# Tuning a nanobody against a bacterial sulfurtransferase

The target is a bacterial protein annotated as a rhodanese-related sulfurtransferase, and the sequence used here may be a single domain of it.

Target sequence: MYLLAMVMKQITVDIFEWLQNWYKKQCDGDWEHLYGIKIENIDNPGWSVSVDLIDTALTNRAFEKIQYDHGDDNWLICQVKDNKFEGAGDSDKLVEILSMFKQWVDNS

The binder is a 116-residue nanobody, a single antibody domain with three binding loops called CDR1, CDR2 and CDR3.

Starting design: EVQLVESGGGLVQPGRSLTLSCAASGFSLVYRTVGWYRQAPGKQRELVAAIVSGGPHYADSVKGRFTISRDNAKNSIYLQMNSLRPEDTALYYCAALNDTLNSLYWGQGTQVTVSS

The site takes in the target's N-terminal helix, a stretch of loop and strand from Ala62 to Asn74, and a C-terminal helix running from about Val95 to Asp106. Numbering is sequential along each chain, so nanobody positions do not follow an antibody scheme.

All structures and binding changes here are a model's predictions for each variant's interface, not measurements. Each step makes one edit to the parent, meaning the best design so far, and ranks the variant against it.

## 1. R32Q

In the binder's CDR1, Arg32 forms a salt bridge with the target's Glu96. Computed against the parent, R32Q is strongly negative for binding.

The model cannot place the variant on the target with any certainty. Glutamine can make hydrogen bonds, but it is shorter than arginine and uncharged, so losing the salt bridge is the likely cost. Arg32 stays.

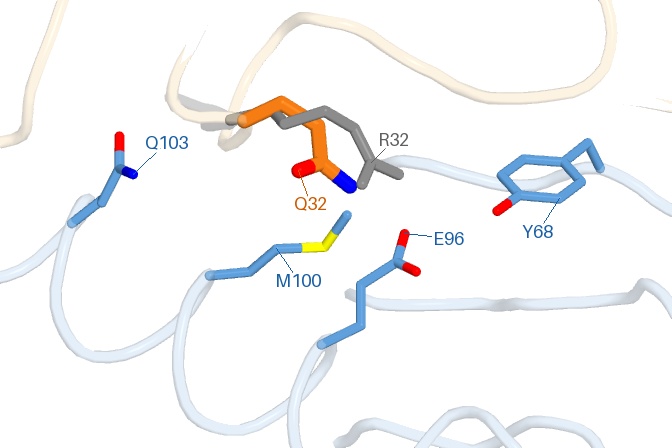
R32Q laid onto the parent's pose, with the old side chain in gray, the new one in orange, and target residues Tyr68, Glu96, Met100 and Gln103 in blue. Each close-up shows one of several predicted models, with close polar atoms joined by dashes; the text counts only contacts that most of the models share.

## 2. S28M

Ser28, also in CDR1, rests against the target's Tyr68. The predicted verdict on S28M is reduced binding.

No reliable docking emerges, so methionine's contacts are unknown. It often sits well against aromatic rings, but this spot may lack room for its longer chain. The parent keeps serine.

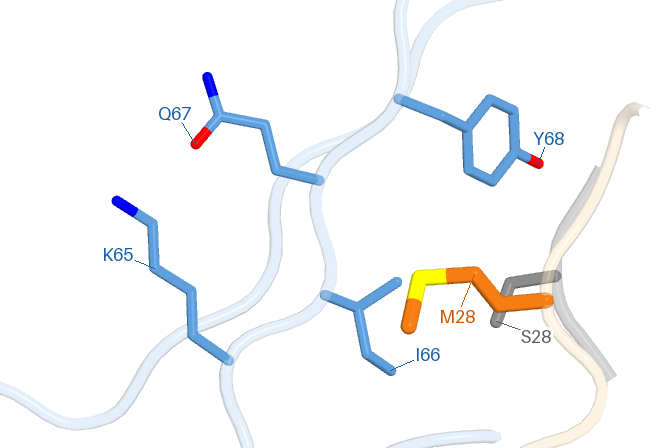
S28M beside target residues Lys65, Ile66, Gln67 and Tyr68.

## 3. V30Y

Val30 in CDR1 makes a hydrophobic contact with Ile66 on the target's strand. Here V30Y sharply lowers predicted binding.

The variant's position on the target is uncertain. A plausible reading is that tyrosine's large, rigid ring cannot fit where the compact valine meets Ile66. The edit is dropped.

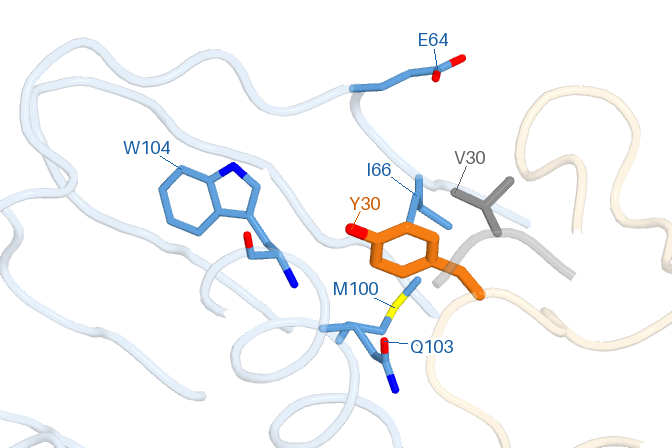
V30Y with target residues Glu64, Ile66, Met100, Gln103 and Trp104.

## 4. S53H

In CDR2, Ser53 hydrogen-bonds to the target's Lys102 and leans on its Asp106. Relative to the parent, S53H computes as negative for binding.

The resulting complex is too uncertain to read contacts from. Histidine's ring may be too bulky this close to the C-terminal helix, and serine is retained.

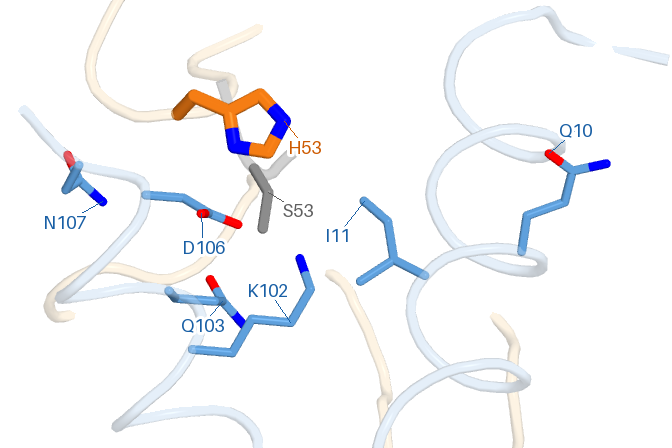
S53H among target residues including Lys102, Gln103, Asp106 and Asn107.

## 5. Y31F

Tyr31 in CDR1 nestles among the target's Phe63, Ile66, Met100, Gln103 and Trp104, and hydrogen-bonds to the backbone of Glu64. The model's verdict on Y31F is reduced binding.

The variant has no dependable binding mode. Phenylalanine keeps the ring and lacks only the hydroxyl, which suggests that this group helps to locate the side chain, probably through the backbone hydrogen bond. Tyr31 stays.

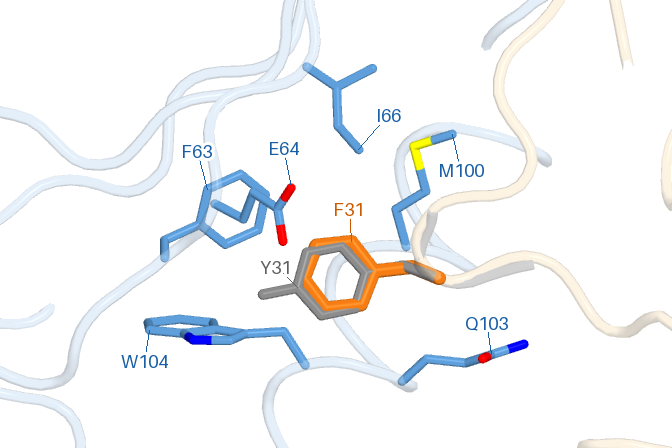
Y31F laid onto the parent's pose, with target residues Phe63, Glu64, Ile66, Met100, Gln103 and Trp104.

## 6. V30I

This edit adds one carbon to the binder's Val30, which touches the target's Ile66. Here V30I keeps predicted binding about steady.

Ile30 holds on to Ile66 and also reaches the target's Glu64. A branched aliphatic side chain seems to fit where tyrosine did not, but the extra reach brings no clear benefit, so the parent keeps valine.

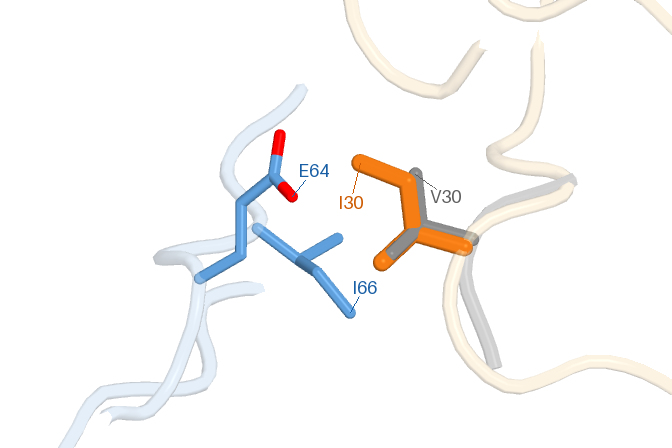
V30I next to target residues Glu64 and Ile66.

## 7. S103T

The binder's Ser103, in CDR3, only grazes Ala5 on the target's N-terminal helix. Computed against the parent, S103T is strongly positive for binding.

Thr103 makes no consistent contact with the target. Meanwhile, in the binder's framework, Tyr37 loses its hydrogen bond to the backbone of the target's Leu4, and Arg45 stops touching that leucine. The contacts do not explain the gain. Threonine's branched side chain might steady the shape of CDR3, but that is conjecture. The variant becomes the new parent.

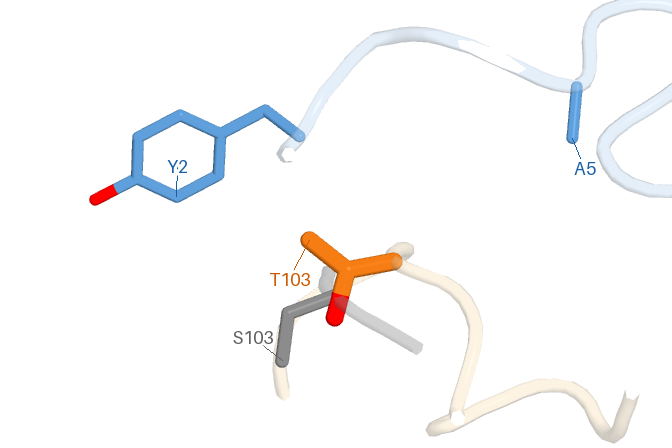
S103T with target residues Tyr2 and Ala5.

## 8. S53N

In the new parent, Ser53 of CDR2 still lies against the target's Asp106. The computed verdict on S53N is reduced binding.

Asn53 keeps that contact, and the binder's Leu97 picks up the target's Ile11. However, Tyr31 loses the target's Met100, Thr33 its hydrogen bond to the target's Gln103, and Leu47 the target's Met8. Even a modestly larger residue may nudge the whole nanobody, so that the cost appears elsewhere. The edit is set aside.

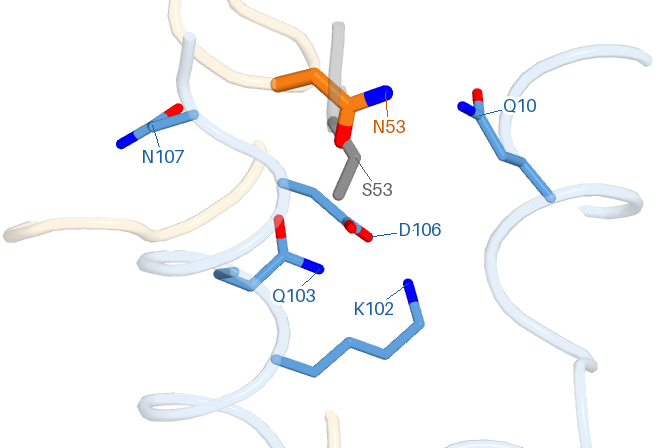
S53N near target residues Gln10, Lys102, Gln103, Asp106 and Asn107.

## 9. Y31N

The binder's Tyr31 now touches the target's Phe63, Glu64, Ile66, Met100, Gln103 and Trp104, with its bond to the Glu64 backbone intact. Here Y31N greatly lowers modelled binding.

No convincing placement is found. Asparagine is polar, but it probably can neither fill the ring's space nor reach as far as the hydroxyl. Together with the milder loss from Y31F, this suggests that both parts of tyrosine matter. The parent is unchanged.

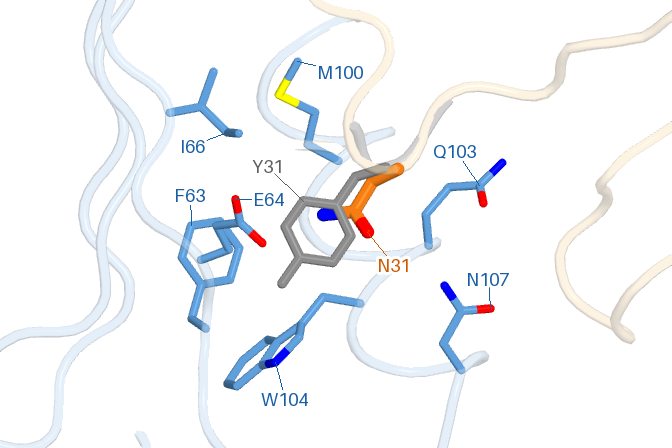
Y31N laid onto the parent's pose, among target residues including Phe63, Glu64, Ile66 and Trp104.

## 10. V30F

Phenylalanine replaces the CDR1 valine that sits on the target's Ile66. Compared with the parent, V30F is predicted to be strongly negative for binding.

The model again fails to settle on a complex. Both aromatic residues fare badly here while isoleucine is tolerated, which points to the ring's bulk and shape as the problem, with or without a hydroxyl. Val30 remains.

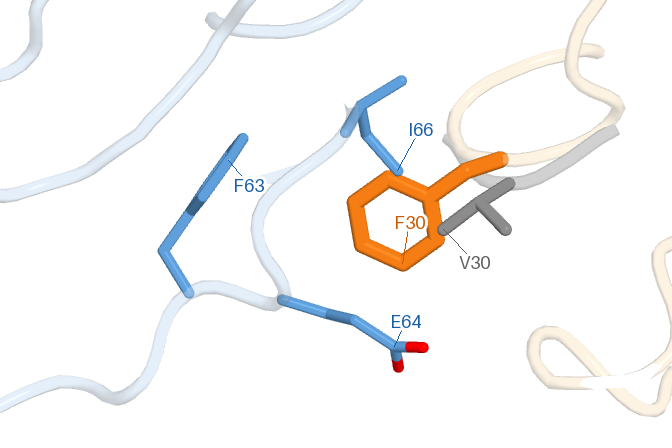
V30F laid onto the parent's pose, beside target residues Phe63, Glu64 and Ile66.

## 11. T100S

Thr100 in CDR3 makes only glancing contact with the target's Asp92, Val95 and Glu96. The predicted verdict on T100S is essentially unchanged binding.

Ser100 hydrogen-bonds to the backbone of Asp92, while the binder's Leu104 loses touch with the target's Met8. These changes may offset each other, or neither may matter much. The parent keeps threonine.

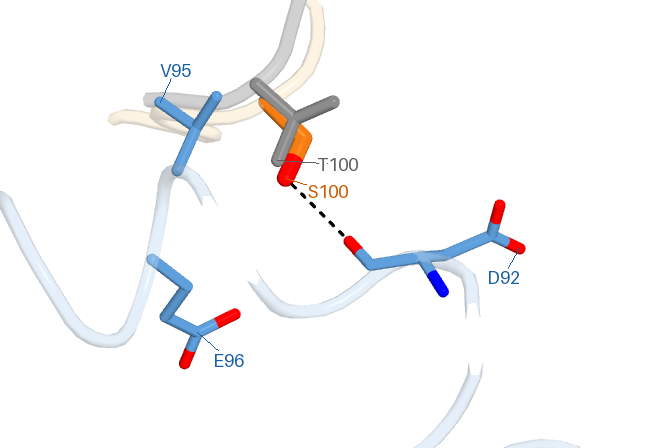
T100S with target residues Asp92, Val95 and Glu96.

## 12. R32H

Histidine takes the place of the binder's Arg32, the salt-bridge partner of the target's Glu96. Here R32H lowers computed binding by a wide margin.

The predicted arrangement is not trustworthy enough to inspect. Histidine is mostly uncharged at neutral pH and has less reach than arginine, so it probably shares glutamine's shortcomings. The edit is not kept.

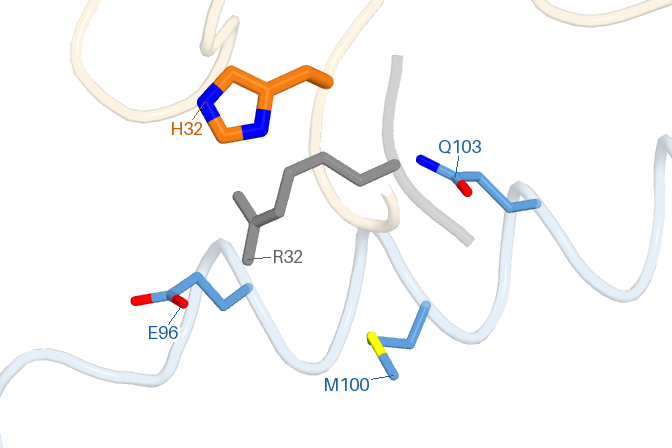
R32H near target residues Glu96, Met100 and Gln103.

## 13. G54K

Gly54 in CDR2 has no lasting contact with the target in this parent. Computed against the parent, G54K is negative for binding.

Lys54 finds no regular partner either, and the framework's Leu47 loses the target's Met8. Local contacts offer no explanation. Glycine allows backbone angles that other residues resist, so the loop may need it to turn comfortably. Gly54 stays.

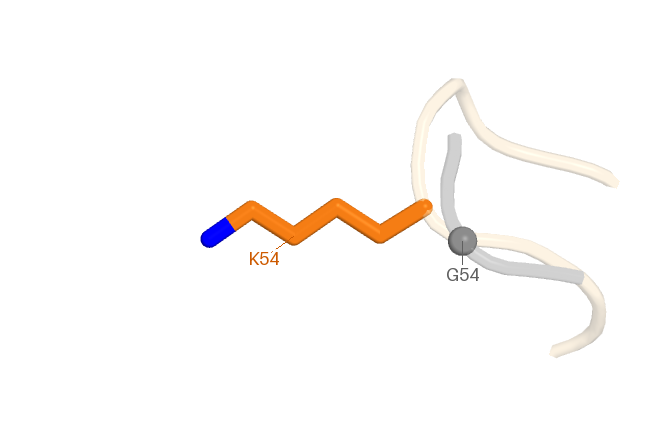
G54K, with no target residue close enough to be drawn.

## 14. R32Y

This edit puts an aromatic ring where the binder's Arg32 pairs with the target's Glu96. The model's verdict on R32Y is greatly reduced binding.

The variant cannot be positioned reliably. Glutamine, histidine and tyrosine can all form hydrogen bonds, yet none substitutes for arginine. The simplest inference is that Glu96 needs a positive charge on a long side chain. Arg32 is retained.

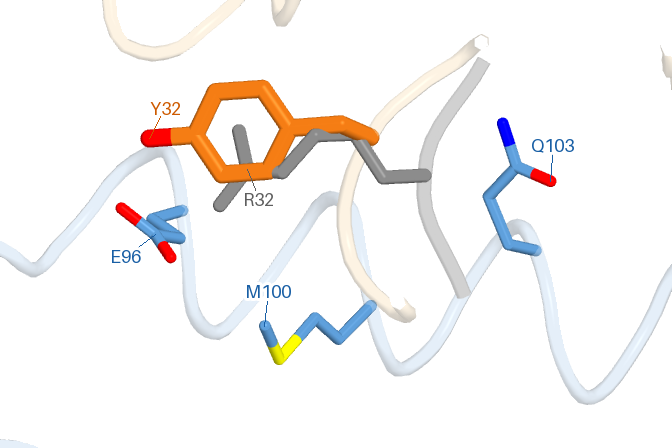
R32Y laid onto the parent's pose, with target residues Glu96, Met100 and Gln103.

## 15. L104F

Leu104 in CDR3 lies against Met8 on the target's N-terminal helix. Here L104F raises predicted binding.

Phe104 instead contacts the target's Ile11, about one helical turn along, and the framework's Tyr37 and Leu47 also let go of Met8. The broader ring may cover this hydrophobic helix surface better than leucine does. Losing contacts, then, need not make a design rank lower. L104F joins S103T in the parent.

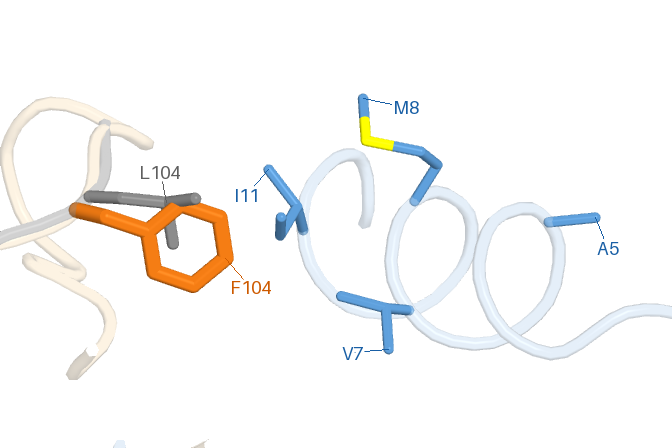
L104F beside target residues Ala5, Val7, Met8 and Ile11.

## 16. S53K

The binder's Ser53 now just brushes the target's Gln10, Gln103, Asp106 and Asn107. Against this parent, S53K computes as strongly negative for binding.

Lys53 presses on Asp106, but no salt bridge appears. The binder's Tyr31 leaves the target's Ile66 and Met100, gaining a backbone hydrogen bond to Asn107 and a contact with Ser108, while Arg32 picks up the target's Gln103. As with histidine and asparagine, size is the likely trouble: making room for lysine seems to displace CDR1. Serine stays.

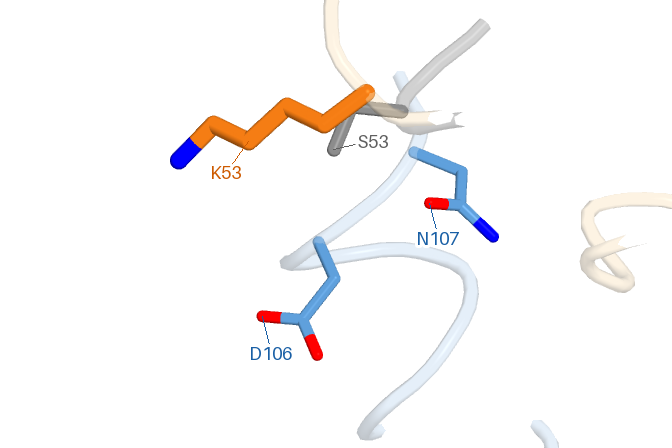
S53K with the old binder laid onto the new pose, near target residues Asp106 and Asn107.

## 17. G55E

Gly55 in CDR2 has no stable partner on the target. The computed verdict on G55E is reduced binding.

Glu55 touches and hydrogen-bonds to Ser108, the target's C-terminal residue. The binder's Ser28, Tyr31 and Val52 gain contacts with the target's Tyr68, Asn107 and Met6, respectively. In exchange, Tyr31 loses Ile66 and Met100, and Thr33 loses its hydrogen bond to the target's Gln103. A bond at the edge of the site may not repay disturbing the centre or giving up glycine's flexibility. The edit is dropped.

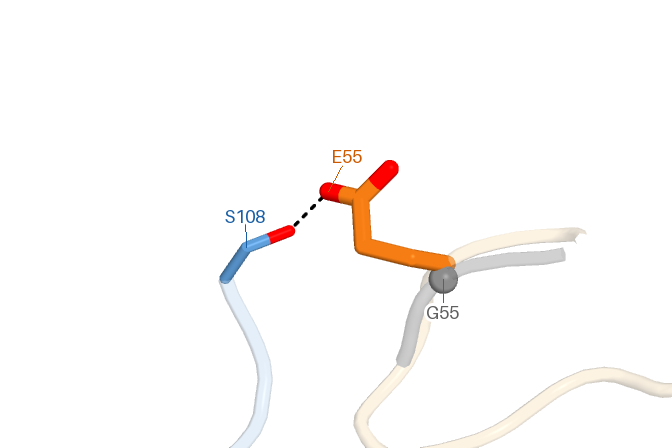
G55E next to target residue Ser108.

## 18. D99F

The binder's Asp99, in CDR3, touches the target's Ser99 on the C-terminal helix. Here D99F raises modelled binding.

Phe99 spreads across the target's Glu96, Ser99, Met100 and Gln103. Elsewhere, the binder's Ser28 gains Tyr68, Thr33 hydrogen-bonds to the target's Gln10, and Tyr31 trades the target's Ile66 and Met100 for Asn107. Tyr31 lost the same partners in the previous two steps, so that loss alone does not decide an outcome.

The ring probably helps by covering the helix face, and removing a negative charge near Glu96 may contribute. D99F is carried into the parent.

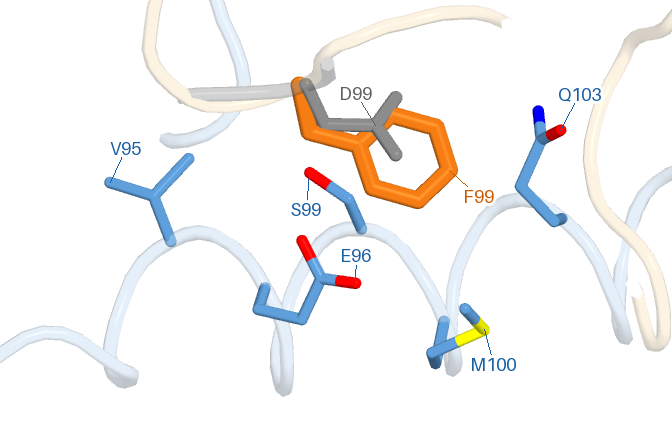
D99F with target residues Val95, Glu96, Ser99, Met100 and Gln103.

## 19. F99R

Arginine replaces the binder's new Phe99, which lies across the target's Glu96, Ser99, Met100 and Gln103. Computed against the parent, F99R is strongly negative for binding.

The model gives no credible geometry for this variant. A positive charge near Glu96 might look attractive, but the binder's Arg32 already pairs with it and could repel a second arginine. Phenylalanine outranks both an acidic and a basic residue here, suggesting that nonpolar coverage is what counts. Phe99 stays.

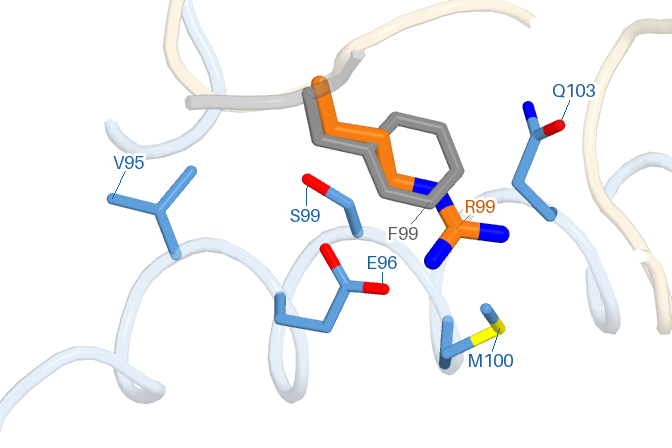
F99R laid onto the parent's pose, with target residues Val95, Glu96, Ser99, Met100 and Gln103.

## The best design

The top-ranked design carries S103T, L104F and D99F, all in CDR3. Its predicted binding is far better than the starting design's, and its interface is modelled with confidence.

Final sequence: EVQLVESGGGLVQPGRSLTLSCAASGFSLVYRTVGWYRQAPGKQRELVAAIVSGGPHYADSVKGRFTISRDNAKNSIYLQMNSLRPEDTALYYCAALNFTLNTFYWGQGTQVTVSS

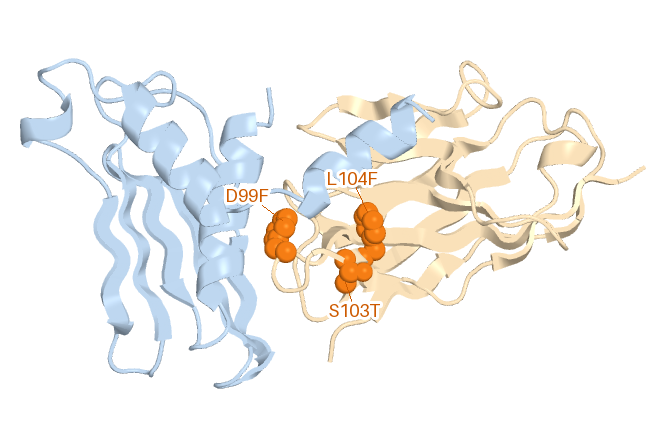
The whole final complex, with the target in pale blue, the binder in pale orange, and the side chains that differ from the start as orange spheres.

## What this target wants from a binder

The predictions favor a CDR1 anchored by Tyr31 and Arg32. In the final design, the tyrosine sits against the target's Phe63, Gln103, Trp104 and Asn107 and hydrogen-bonds to the Glu64 backbone, while the arginine pairs with Glu96. Beside them, binder position 30 suits valine or isoleucine against the target's Ile66, and position 28 does better with serine than with methionine.

In CDR3, they favor phenylalanine on both target helices: Phe99 over the surface around Met100, and Phe104 against Val7 and Ile11. Threonine is strongly preferred to serine at binder position 103, although no direct contact explains why. Position 100 accepts either of those two residues.

In CDR2, they favor staying small, with serine at 53 and glycine at 54 and 55. The changes to avoid are larger side chains in that stretch, aromatic rings at 30, a charge at 99, and removing the hydroxyl or ring of Tyr31 or the positive charge of Arg32.